# Side-chain changes in a minibinder for FliT

A lone tryptophan marks one end of a largely helical site on the flagellar protein FliT from Burkholderiaceae. The site mixes alanines, methionines and branched hydrophobic residues with several charges. All structures and binding effects here are predictions, and experiments could show something different.

Target sequence: MTTDTLNQALHLTHAMQSATALRDWERVAALADARSPLLMGLSPEQTPEALDTIRRIMEIDASIAQDAQADRDQLAQQFTASRERIRAAGLYQATGML

Starting binder: LKKMLKKLEKKVKKLKKLIKKVAKEAVEEGDEGAATLVKFYYHLAYNAYALAIVIAAQIGDEESEKTLKRIEKTYKEVEKIYKEMEKELAS

Binder helix 2 runs from that tryptophan, FliT W25, to the target loop around P44, while helix 1 covers FliT M58. Each round changes the best binder so far, called the reference, and is compared with it.

## Round 1: L1Y/E25L

L1Y/E25L is expected to reduce affinity, so the start remains the reference. Binder L1 rests on FliT L51, and E25 forms a salt bridge with FliT R72. Leucine cannot keep that charge pair, but the variant has no reliable pose, and either change could be responsible.

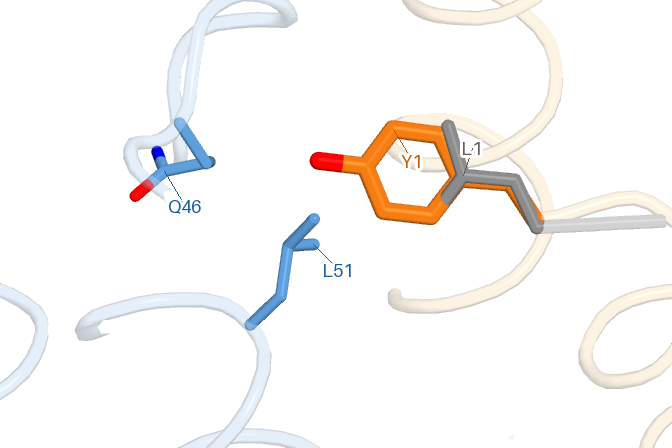
L1Y laid onto the earlier pose, with the old side chain gray, the new one orange, and target Q46 and L51 blue. Throughout, dashed lines are the polar contacts of just the one model drawn; the text follows the consensus of the predictions, so the two can differ.

## Round 2: M4W/Y41N

With M4W/Y41N, predicted affinity falls sharply. Binder M4 lies against FliT R55 and M58, while Y41 grazes FliT A65 and Q69. Tryptophan may be too bulky here, although the variant's placement is uncertain. Both changes are dropped.

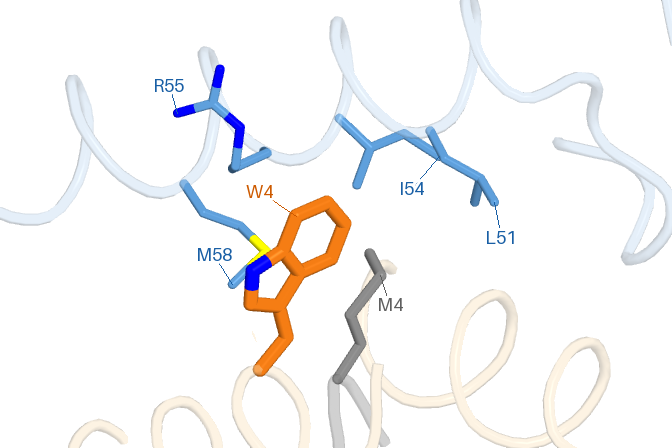
M4W with target L51, I54, R55 and M58.

## Round 3: K11E

Predicted binding is improved by K11E, which enters the reference. This helix 1 side chain shifts its contact from FliT M58 to A62. No new salt bridge appears, so the benefit may come from removing a positive charge from a lysine-rich helix.

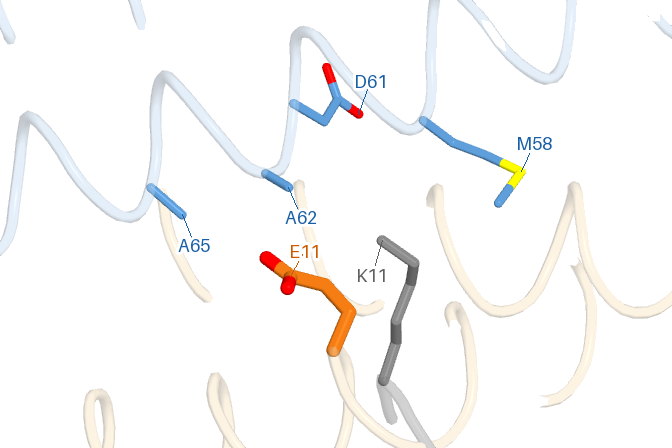
K11E with target M58, D61, A62 and A65.

## Round 4: T36I/Y46E

T36I/Y46E leaves predicted binding essentially unchanged and is not kept. Isoleucine preserves threonine's contacts with FliT W25 and E26. Glutamate trades tyrosine's packing against FliT S36 and M40 for a hydrogen bond to that serine, while binder H43 and N47 lose theirs. Gains and losses may cancel.

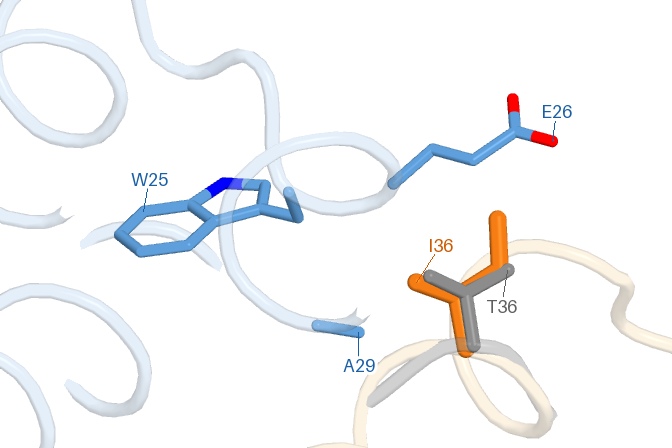
T36I with target W25, E26 and A29.

## Round 5: A34Y/T36R/F40Y

Computed binding goes down steeply with A34Y/T36R/F40Y, and the reference stands. Binder A34 skims FliT R72, T36 meets FliT W25 and E26, and F40 sits against FliT V28, A29 and I64. Three larger side chains may crowd this stretch, but no dependable pose confirms it.

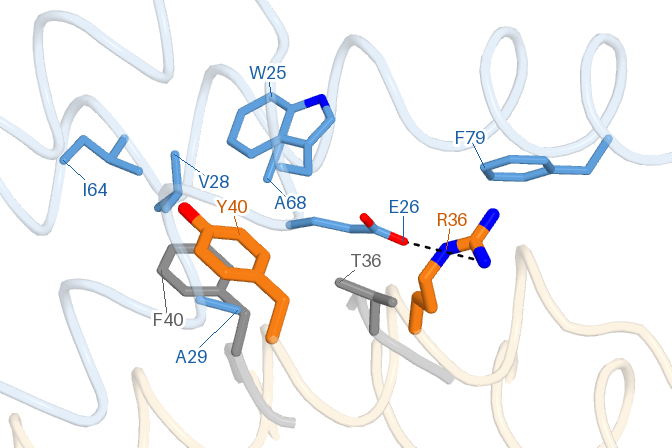
F40Y and T36R with target W25, E26, V28, A29 and I64.

## Round 6: F40Y/Q58R

Predicted affinity is much lower for F40Y/Q58R, which is discarded. Binder Q58 normally hydrogen-bonds to the backbone of FliT Q46; the variant's contacts are uncertain. A second large loss involving F40Y suggests that its hydroxyl suits the nonpolar patch poorly, though neither round isolates it.

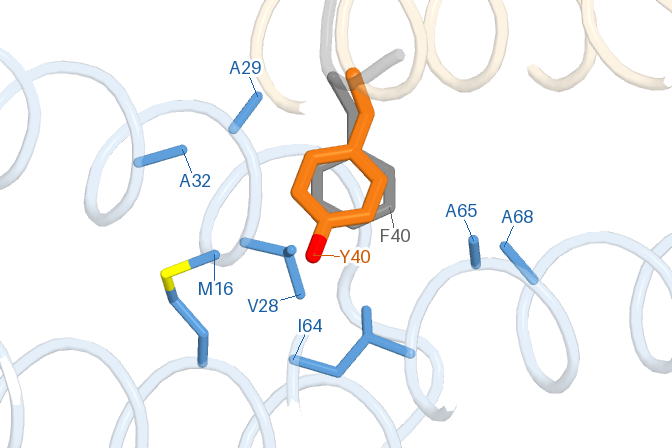
F40Y with target V28, A29, A32 and I64.

## Round 7: L1F/E25R

L1F/E25R is expected to reduce affinity greatly and is set aside. It enlarges the residue touching FliT L51 and reverses the charge facing FliT R72. Repulsion between arginines is plausible, although the complex cannot be modelled with confidence.

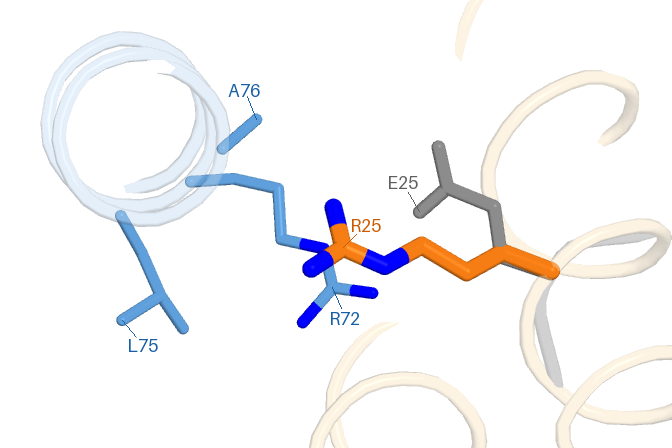
E25R laid onto the earlier pose, with target R72, L75 and A76.

## Round 8: M4I/Q58Y

Predicted binding is reduced by M4I/Q58Y, so neither change stays. The binder adopts a different pose, with position 4 leaving FliT R55 and M58 for FliT E26 and A29. Binder Y58 loses glutamine's backbone hydrogen bond and finds no lasting partner. The original pair may help orient the helices.

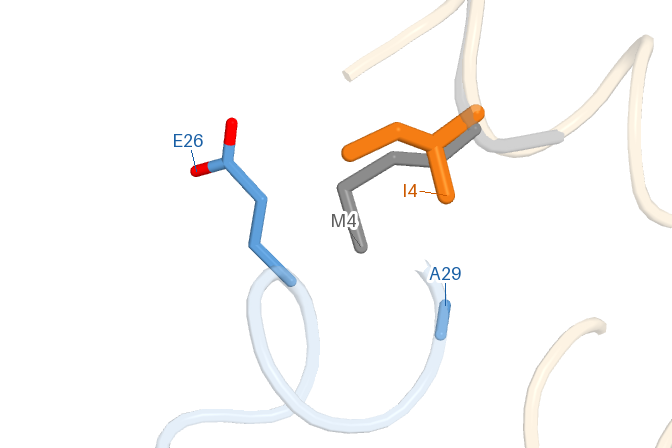
M4I with target E26 and A29, the old binder laid onto the new pose.

## Round 9: F40R/H43N/L44N

For F40R/H43N/L44N, predicted affinity falls a long way, and the reference holds. Besides F40's hydrophobic contacts, this puts at risk binder H43's hydrogen bonds to FliT D33 and S36, and L44's packing against FliT D61 and A65. No trustworthy pose emerges, but the middle of helix 2 probably becomes too polar.

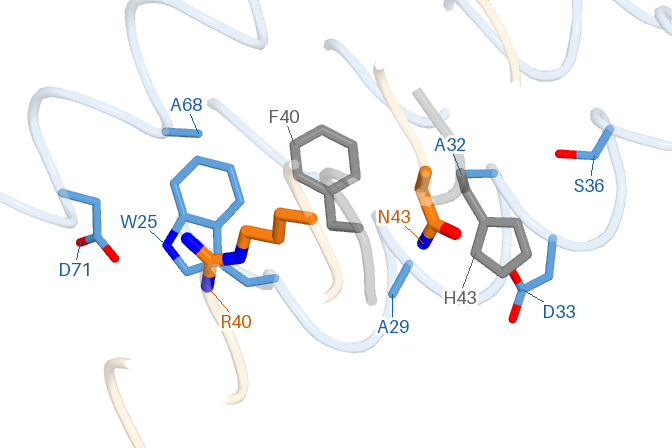
F40R and H43N with target W25, A29, A32, D33 and S36.

## Round 10: L51V

Computed binding stays about level with L51V, so leucine remains. Valine keeps the contact with FliT I54 and adds FliT M58, suggesting that this helix 2 position tolerates a smaller hydrophobic residue.

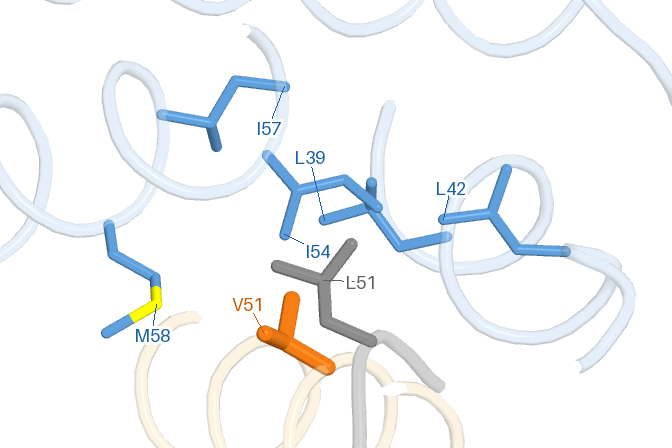
L51V with target I54, I57 and M58.

## Round 11: L1I/N47I

Predicted affinity is lower with L1I/N47I, which is not retained. Position 1 still touches FliT L51. Binder I47 keeps contact with FliT R35 and L39 but cannot hydrogen-bond to FliT S36. Binder H43 loses its bond to FliT D33, although Y41 gains one to FliT Q69. A bulky branched residue may fit poorly at 47.

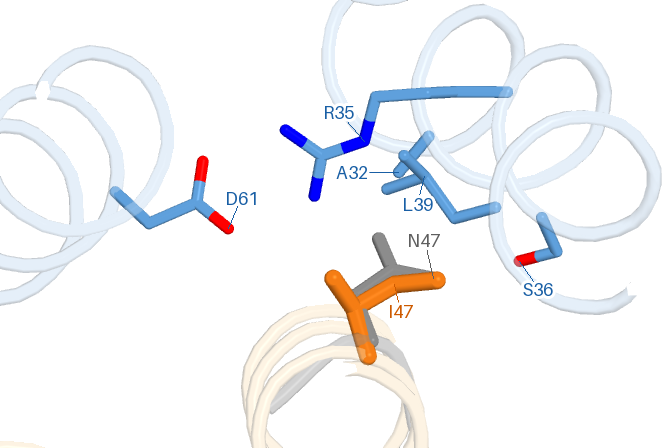
N47I with target R35, S36 and L39.

## Round 12: F40L/N47A

Predicted affinity rises sharply with F40L/N47A, the new reference. Binder L40 keeps FliT V28 and A29 as partners and exchanges FliT I64 for W25, while binder K39 gains contact with FliT A29. Binder A47 only brushes the target.

The hydrogen bonds from binder N47 to FliT S36 and binder H43 to FliT D33 vanish again, so they seem dispensable. Smaller side chains may seat the helix better, but the two contributions cannot be separated.

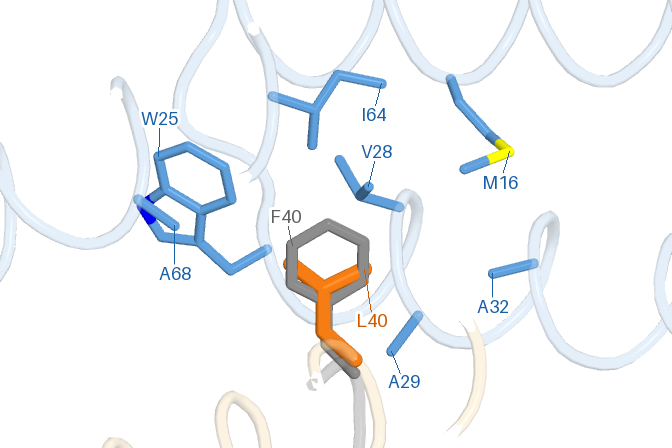
F40L with target W25, V28, A29 and I64.

## Round 13: V54A

Predicted binding is about the same with V54A, and valine stays. Its contact with FliT Q46 gives way to glancing ones with target loop residues L42, S43 and P44. A new hydrogen bond from binder K14 to FliT Q66 may compensate.

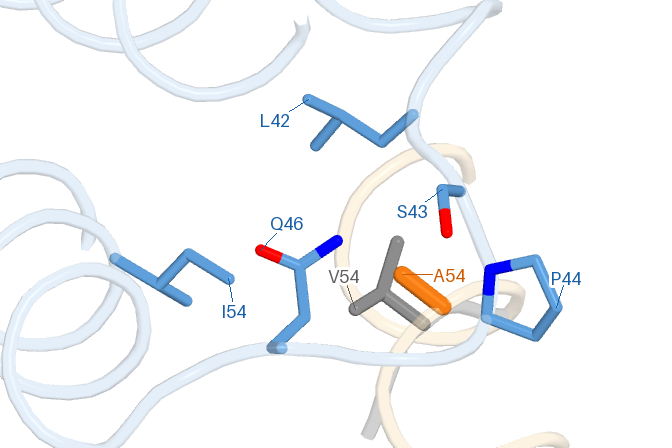
V54A with target L42, S43, P44 and Q46.

## Round 14: L51M

L51M makes little difference to predicted affinity and is not adopted. Methionine retains leucine's contacts with FliT I54 and I57 and also reaches FliT M58. As with valine, hydrophobic character seems sufficient, whatever the exact shape.

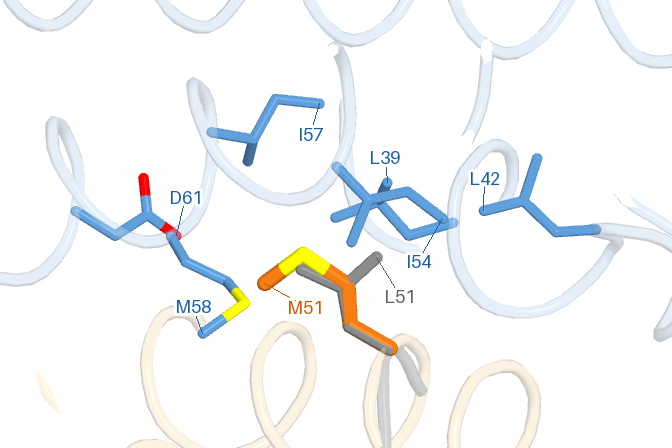
L51M with target I54, I57 and M58.

## Round 15: Y46K/I53M

Y46K/I53M is expected to enhance affinity, and both changes carry forward. Lysine lies against FliT S36 and M40 as tyrosine does, while binder M53 reaches FliT M40 from a position that had no stable contact. Either the extra packing or the added charge could help.

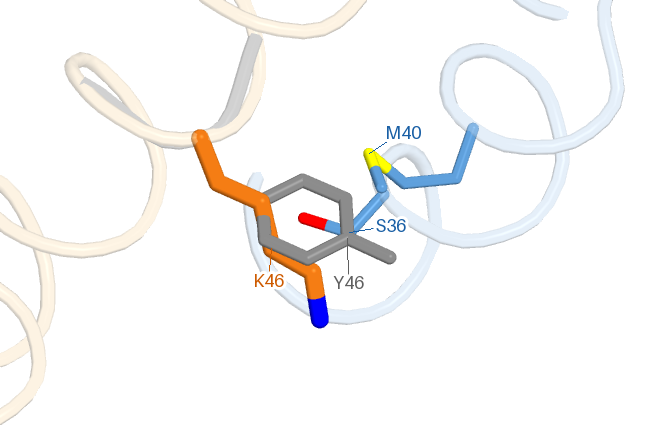
Y46K with target S36 and M40.

## Round 16: L18E/L44R

Computed binding goes down markedly with L18E/L44R, which is rejected. On helix 1, position 18 nearly loses contact with FliT Q69. Binder R44 keeps FliT A65 but loses FliT D61, forming no salt bridge with it. Charged groups may be costly where the leucines provide packing.

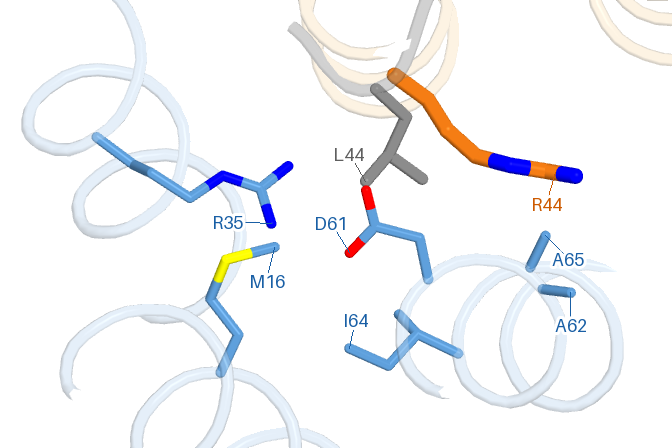
L44R with target R35, D61 and A65.

## Round 17: K14Q/T36N/L44V

Predicted affinity holds roughly steady with K14Q/T36N/L44V, leaving the reference in place. Position 14 gives up faint contacts with FliT Q66 and Q69. Binder N36 keeps FliT E26 but loses FliT W25, and V44 keeps FliT D61 but loses FliT A65. New packing between binder L40 and FliT I64 may offset these losses.

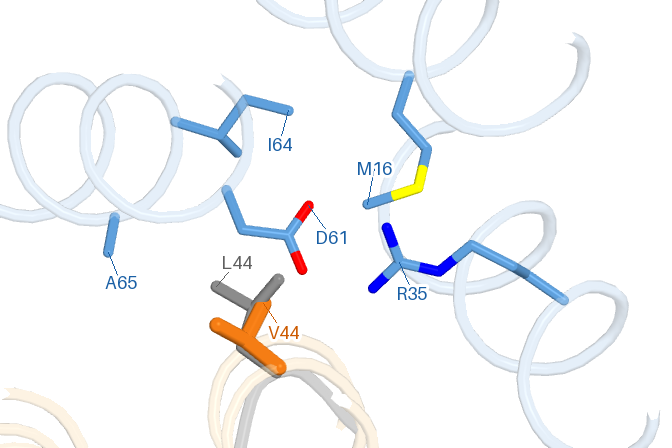
L44V with target D61, I64 and A65.

## Round 18: E11L/V38A/M53K

Computed binding goes up with E11L/V38A/M53K, and all three are kept. Binder L11 meets FliT A62 as glutamate does, and plausibly suits its methyl group better. Position 38 has no lasting target contact before or after, and binder K53 only grazes FliT M40. Binder K7 and L51 gain contact with FliT M58, while K46 loses FliT S36. No single change can take the credit.

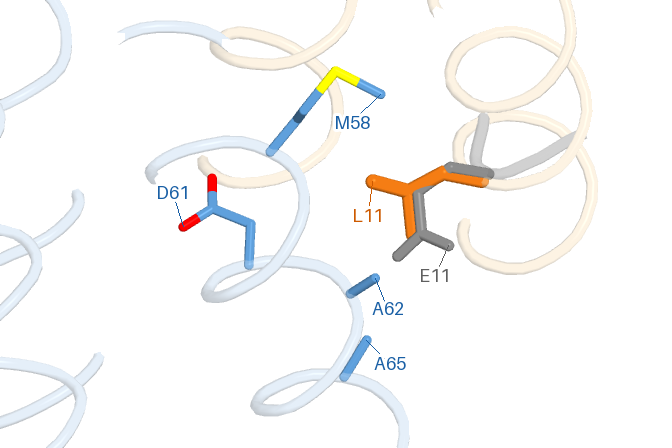
E11L with target M58, D61, A62 and A65.

## The final design

The best design combines K11L/V38A/F40L/Y46K/N47A/I53K. Its predicted affinity is much higher than that of the start, and its interface is modelled with confidence.

Final sequence: LKKMLKKLEKLVKKLKKLIKKVAKEAVEEGDEGAATLAKLYYHLAKAAYALAKVIAAQIGDEESEKTLKRIEKTYKEVEKIYKEMEKELAS

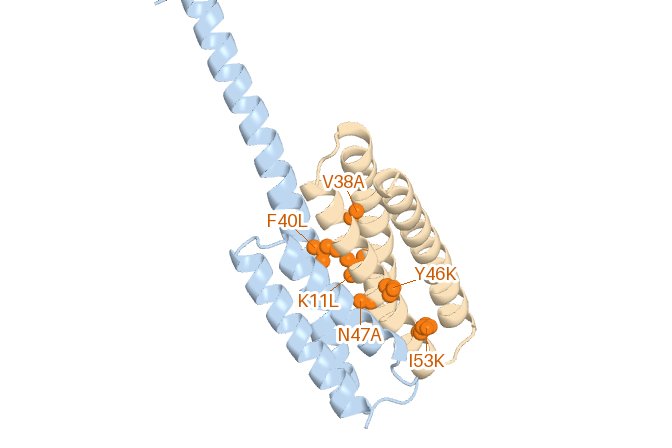
The final complex, with the target pale blue, the binder pale orange and side chains that differ from the start as orange spheres.

## What FliT wants from a binder

The predictions favor compact, nonpolar residues along binder helix 2. Leucine at 40, against FliT W25, V28 and A29, works well together with alanine at 47. Position 44 accepts leucine or apparently valine, and position 51 takes leucine, valine or methionine against FliT I54. On helix 1, binder M4, L8 and L11 provide hydrophobic cover for FliT M58 and A62.

Polar contacts surround this core in the favored design. Binder E25 and D31 pair with FliT R72, and K39 with FliT D33. Binder H43 hydrogen-bonds to FliT S36, and Q58 to the target loop's backbone.

The predictions disfavor variants with tyrosine or arginine at binder position 40, arginine or asparagine at 44, or isoleucine at 47, as well as those replacing binder M4, E25 or Q58. These cautions all come from combined changes, so each is tentative for the individual position.